The target is a PepSY domain-containing protein from Novosphingobium: MAVPALAQADRFAADPRLDNKADSYGVSSRQAAHKCVAAAEDAAKTARFTGVEVIGIKTVERKSDGYEIEGWIRVSGGGPEWRDNAPARGSFECEISRGKIVDLDFDEISGL

The starting binder is an antibody Fv: VH: EVQLEESGPELVRPGTSVKISCKASGYTFTDYNIGWVKQRPGHGFEWIGDIYLKVLWVTNNEKFRGKAILTADTSSSTAYMQLSSLTSEDSAVYFCARSSKDILGPAYWGQGTSVTVSS VL: DIVLTQAAFSNPVTLGASASISCRSSKSLVDDDGNTYLYWYLQKPGQSPQLLIYQASNRFSGAPDRFSGSGSGTDFTLRISRVEAEDVGVYYCAQDIQLPFTFGGGTKLEIK

The site centers on a strand running from target K100 to D105, the R98–G99 turn before it, and a neighboring helix bearing A38, A39 and A43. Nearby loops add S24, Y25 and S64. The antibody's VH chain covers the strand and helix, while its VL chain meets the turn, K100, S24 and Y25.

Antibody residues are marked VH or VL, and unmarked residues belong to the target. Numbering is sequential along each chain. All structures and effects on binding here come from a prediction model, not from laboratory measurement. Each round edits the reference, meaning the best design so far.

Round 1 tries VL Q98→L, replacing a glutamine that only grazes Y25. With this edit, affinity for the target is predicted to decrease. The leucine rests against Y25 and VL D33 gains a hydrogen bond to S64, while VL Y37 loses contact with Y25. These mixed changes do not explain the decline.

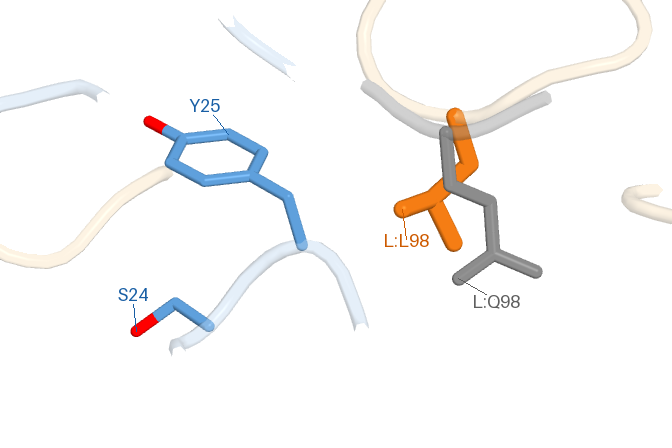
VL Q98→L beside target S24 and Y25, with the old side chain gray, the new one orange and target residues blue. The close-ups each come from a single predicted structure, whose polar contacts are dashed; a bond that most other predictions lack is treated as absent in the text.

Round 2 tries VH L104→F in CDR-H3, where the leucine lies against R98 and K100. The predicted effect on binding: severe impairment. The variant cannot be placed on the target with confidence, so its contacts are unknown. A flat ring may be a poor substitute for branched leucine against these long side chains.

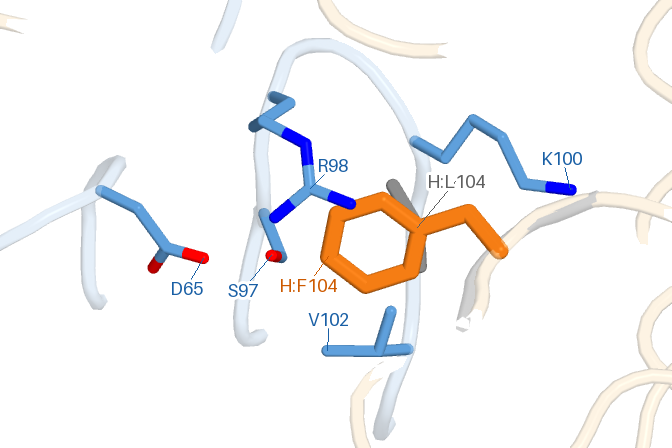
VH L104→F, overlaid on the earlier pose, with target D65, S97, R98, K100 and V102.

Round 3 tries VL I97→F, at an isoleucine that touches Y25. Grafting it onto the reference improves the predicted grip on the target. The phenylalanine keeps Y25 and reaches S24, plausibly because a ring covers more of this loop. Elsewhere, VH T59 hydrogen-bonds to K100 and VL D33 to S64, while VL Y37 leaves Y25. The variant becomes the reference.

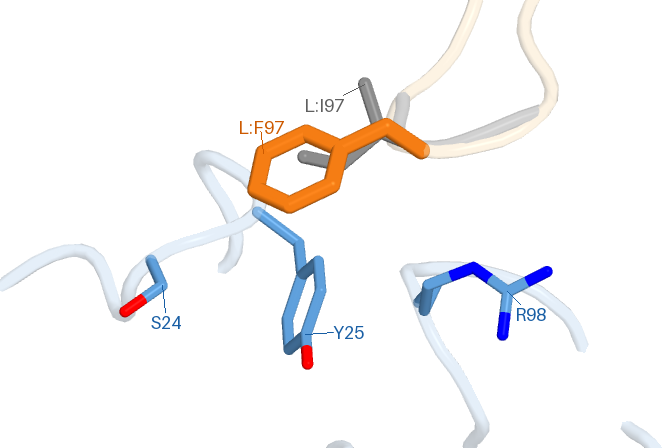
VL I97→F with target S24, Y25 and R98.

Round 4 tries VL D31→E, lengthening an aspartate that sits against Y25 and hydrogen-bonds to it. Modelled engagement of the target wanes sharply. No reliable binding arrangement emerges. Since the charge is unchanged, the position probably depends on aspartate's shorter reach.

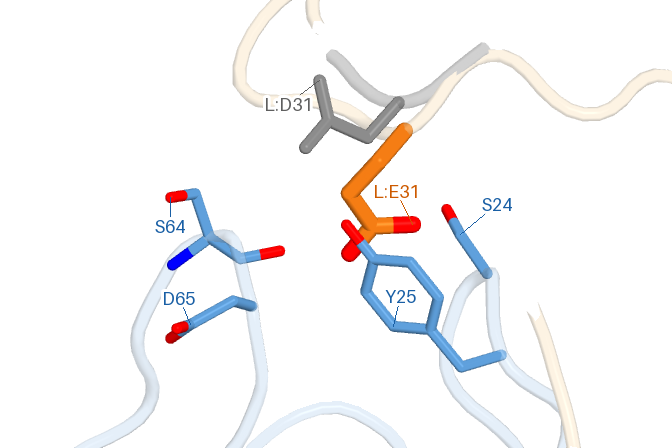
VL D31→E, overlaid on the earlier pose, with target S24, Y25, S64 and D65.

Round 5 tries VH N33→H + VL V30→L. The asparagine only brushes K100, and the valine has no lasting target contact. With this pair, affinity is expected to increase. The histidine lies against K100 and V102 and hydrogen-bonds to the I101 backbone, while the leucine stays off the target. VH L104 gains a backbone hydrogen bond to K100, though the bonds from VH Y52 to target L104 and from VH T59 to K100 disappear. Better coverage of the strand is a plausible cause, but neither edit is tested alone. Both are carried forward.

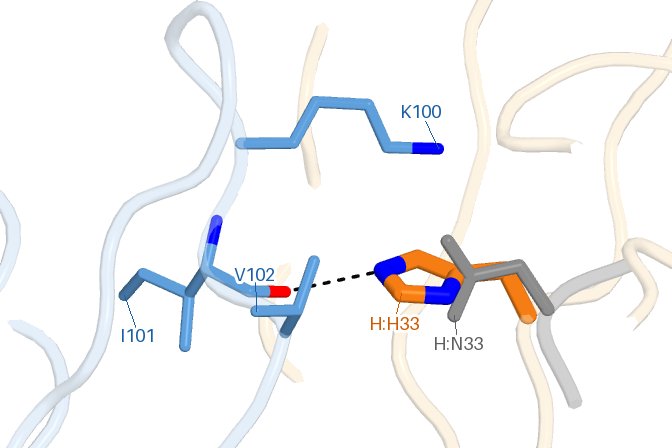
VH N33→H with target K100, I101 and V102.

Round 6 tries VH L56→W + VH L104→Q. The first leucine skims T46, and the second contacts R98 and K100. The predicted effect on binding: a large impairment. The tryptophan settles against T46, and the glutamine hydrogen-bonds to S97. It keeps R98 and the backbone bond to K100 but no longer packs against that lysine, and VH H33 loses V102. New polar bonds may not repay lost nonpolar contact, although either edit could be responsible.

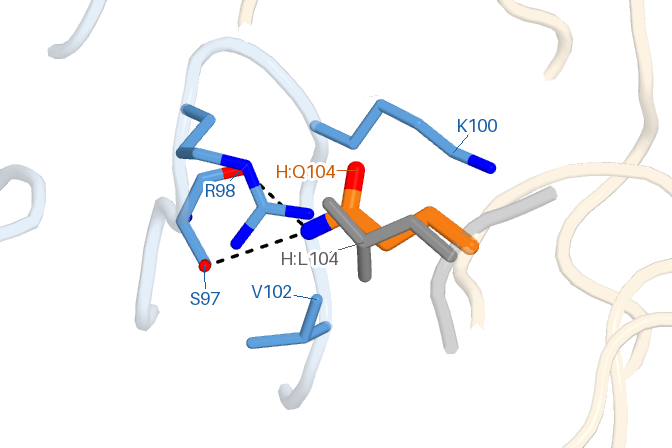
VH L104→Q with target S97, R98, K100 and V102.

Round 7 tries VH T59→I, at a threonine now in only marginal contact with K100. Adding it to the reference loosens the predicted grip. The isoleucine merely grazes K35 and G99, VH D50 presses against K100, and VH H33 loses V102. A small hydroxyl-bearing side chain may better suit the lysine's polar surroundings.

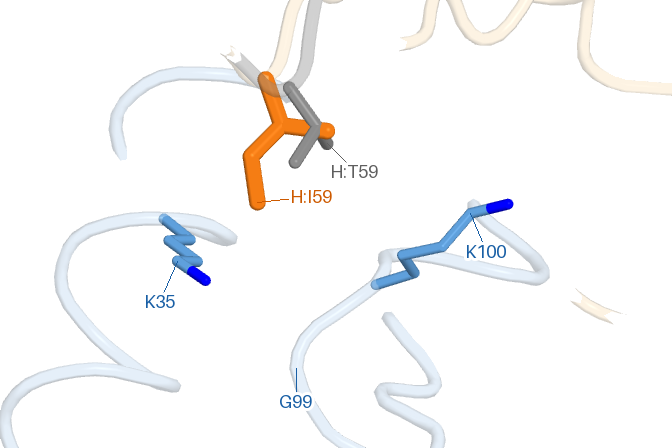
VH T59→I with target K35, G99 and K100.

Round 8 tries VH Y52→N. The tyrosine spans I101, V102 and D103 and hydrogen-bonds to the V102 backbone. Computed engagement of the target falls steeply. The asparagine offers only a bond to the I101 backbone, and VH H33 and VH K54 lose strand contacts too. The ring seems both to cover the strand and to steady its neighbors.

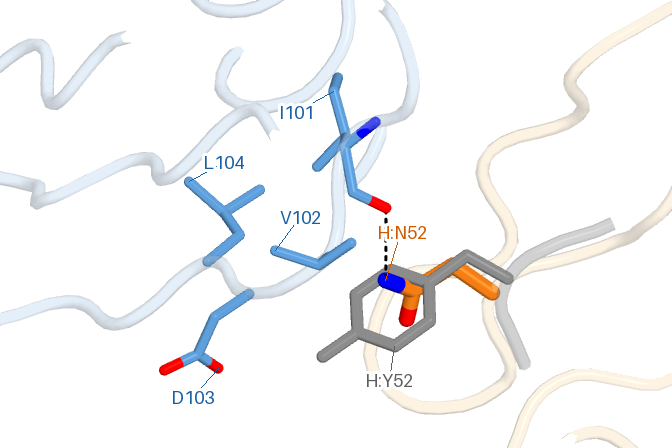
VH Y52→N with target I101, V102, D103 and L104.

Round 9 tries VH W57→R + VL D33→K. The tryptophan covers A38, A39 and I101, and the aspartate hydrogen-bonds to S64. With these edits, affinity is predicted to drop greatly. The model finds no dependable placement. Putting a charge on a nonpolar patch is a likely cost, but it cannot be separated from the charge reversal in VL.

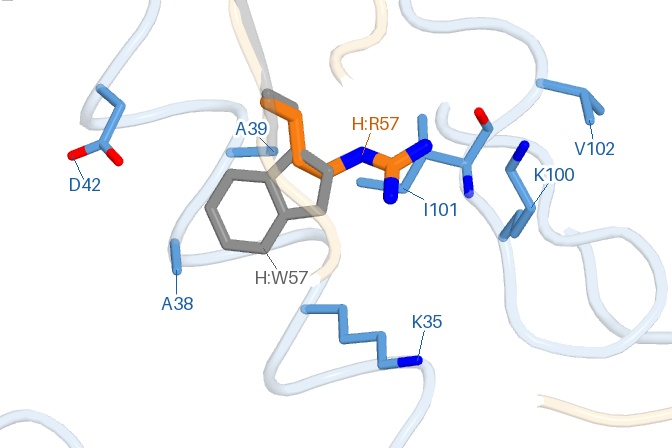
VH W57→R, overlaid on the earlier pose, with target residues including A38, A39, D42 and I101.

Round 10 tries VL L99→F + VL F101→L. Both original residues touch K100, and the leucine also meets G99. The expected effect on binding: heavy impairment. The new phenylalanine only brushes Y25, the new leucine makes no consistent contact, and among other shifts VH L104 leaves R98. The swap preserves overall hydrophobicity, which suggests that shape matters around K100.

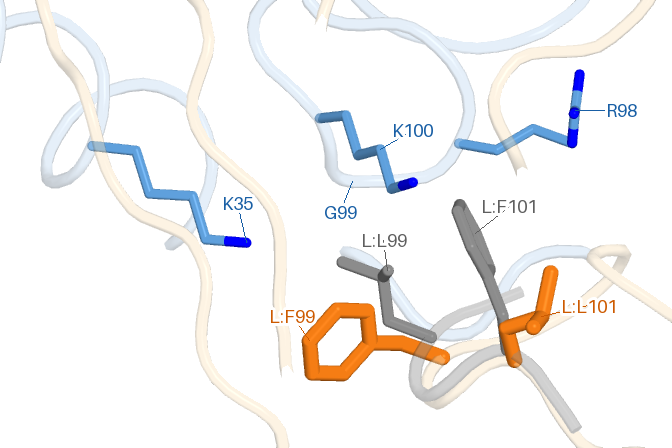
VL L99→F + VL F101→L with target K35, R98, G99 and K100.

Round 11 tries VH Y52→W + VL L99→I, changing the tyrosine along I101 to D103 and the leucine on G99 and K100. Grafting the pair onto the reference greatly loosens its modelled grip. The tryptophan extends to target L104 but lacks the bond to the V102 backbone, and the isoleucine keeps only G99. Either loss could outweigh the broader ring.

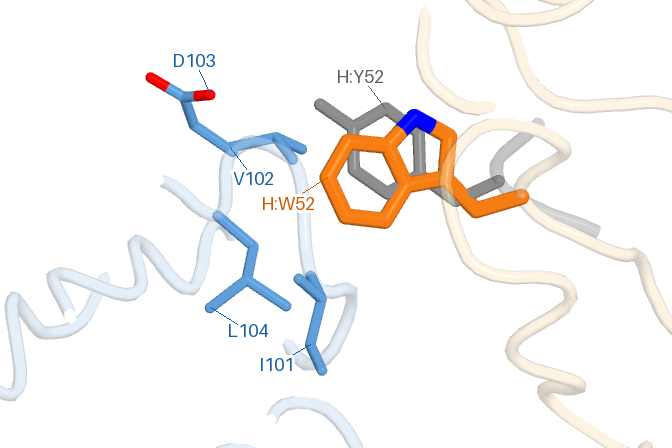
VH Y52→W with target I101, V102, D103 and L104.

Round 12 tries VH L104→P. This leucine rests on R98 and K100, and its backbone hydrogen-bonds to K100. Predicted engagement of the target weakens drastically. The complex is too uncertain to read contacts from. Proline has less reach and restricts the backbone, so it may distort CDR-H3.

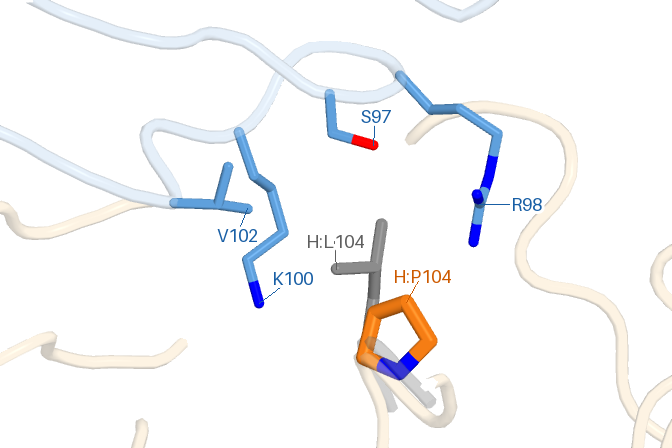
VH L104→P, overlaid on the earlier pose, with target S97, R98, K100 and V102.

Round 13 tries VH V55→L + VL L99→N. The valine nestles against target A43 and L104, and the leucine against G99 and K100. With both edits, affinity is expected to fall sharply. No trustworthy placement results. Crowding at the helix and lost nonpolar contact at the turn are both possible causes.

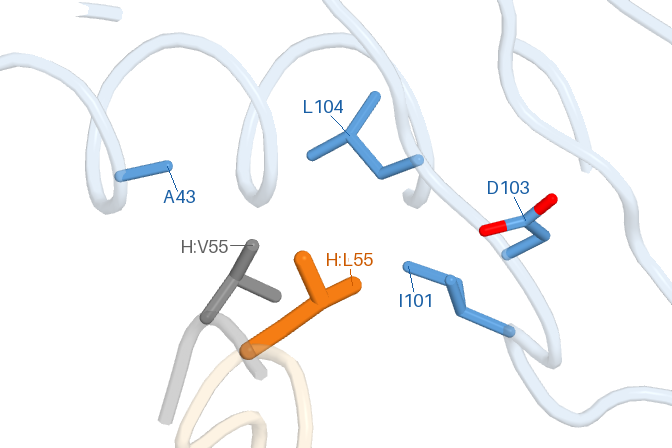
VH V55→L with target A43, I101, D103 and L104.

Round 14 tries VH G105→M + VL D33→T. The glycine has no stable target contact, and the aspartate hydrogen-bonds to S64. The predicted effect on binding: improvement. The threonine sits against S64, while the methionine makes no lasting contact. VH H33 trades its K100 packing and I101 bond for hydrogen bonds to K100 and the V102 backbone. VH Y52 leaves I101 and regains its bond to the backbone of target L104. The benefit may be partly indirect, and neither edit can be credited alone. Both join the reference.

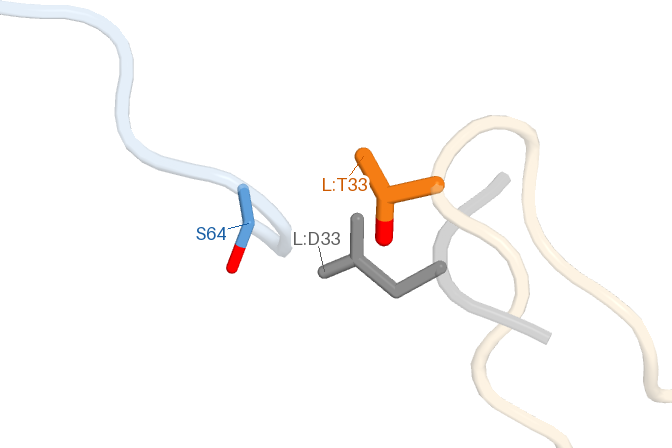
VL D33→T with target S64.

Round 15 tries VH L104→Y + VL D96→Y. The leucine lies against R98, which the aspartate holds through a salt bridge and a backbone hydrogen bond. Adding the pair to the reference severely weakens its predicted grip. VH Y104 contacts S97 and R98, while VL Y96 keeps only the backbone bond, and the strand hydrogen bonds gained in round 14 vanish. Removing the arginine's charge partner probably contributes.

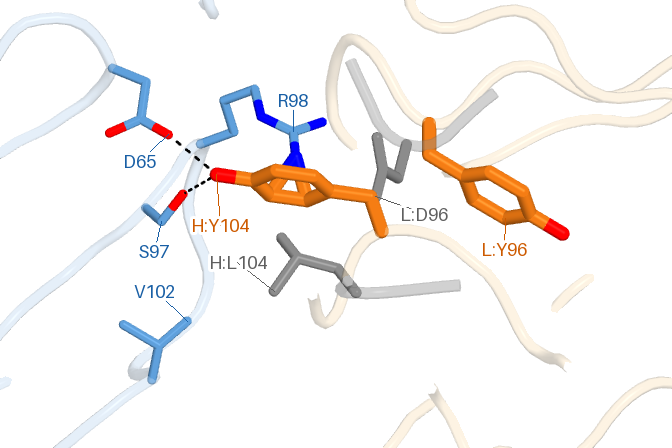
VH L104→Y + VL D96→Y with target D65, S97, R98 and V102.

Round 16 tries VH W57→Y + VH K101→Y. The tryptophan covers A38, A39 and I101, while the lysine touches V102 and forms salt bridges with E95 and D103. Modelled engagement of the target wanes. VH Y57 misses A38, VH Y101 only skims V102, and VH H33 shifts away from V102. Reduced helix coverage and lost charge pairing may both matter.

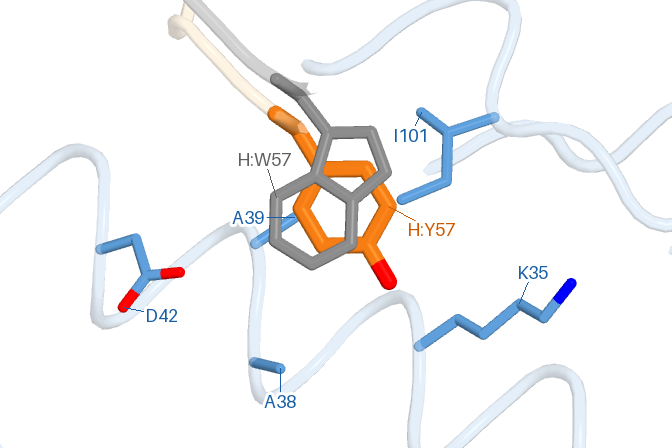
VH W57→Y with target K35, A38, A39, D42 and I101.

The best design carries VH N33→H + VH G105→M + VL V30→L + VL D33→T + VL I97→F. It has a confidently modelled interface and is predicted to bind far better than the start: VH: EVQLEESGPELVRPGTSVKISCKASGYTFTDYHIGWVKQRPGHGFEWIGDIYLKVLWVTNNEKFRGKAILTADTSSSTAYMQLSSLTSEDSAVYFCARSSKDILMPAYWGQGTSVTVSS VL: DIVLTQAAFSNPVTLGASASISCRSSKSLLDDTGNTYLYWYLQKPGQSPQLLIYQASNRFSGAPDRFSGSGSGTDFTLRISRVEAEDVGVYYCAQDFQLPFTFGGGTKLEIK

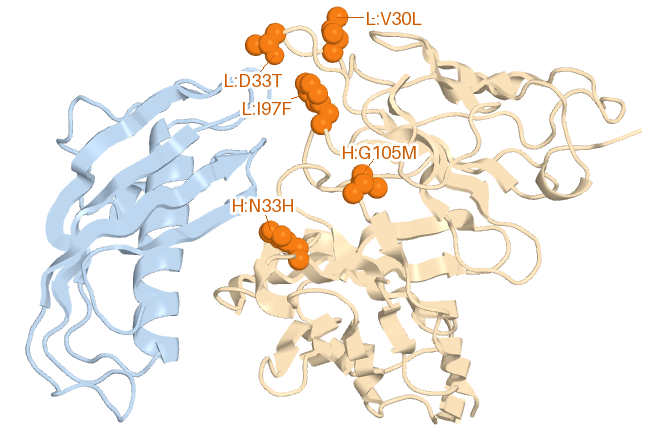
The whole final complex, with the target pale blue, the binder pale orange and side chains that differ from the start as orange spheres.

For this target, the predictions favor a binder that follows the exposed strand with rings able to hydrogen-bond, as VH H33 and VH Y52 do. They also favor matched charges: VH D50 with K100, VL D96 with R98, VH K101 with E95 and D103, and VH K54 with D105. Nonpolar side chains complete the core, with VH W57 and VH V55 at the helix, VH L104 on R98 and VL F101 on K100.

At the target's loops, the preferred residues are a short aspartate at VL 31 and a phenylalanine at VL 97, both beside Y25. VL T33, VL L30 and VH M105 belong to favored pairs, with their individual value untested. Every variant that replaces VH L104, VH Y52 or VL L99 fares far worse, although many carry a second edit. The predictions argue against disturbing those positions, removing salt-bridge partners, or assuming that a similar or larger side chain will fit as well.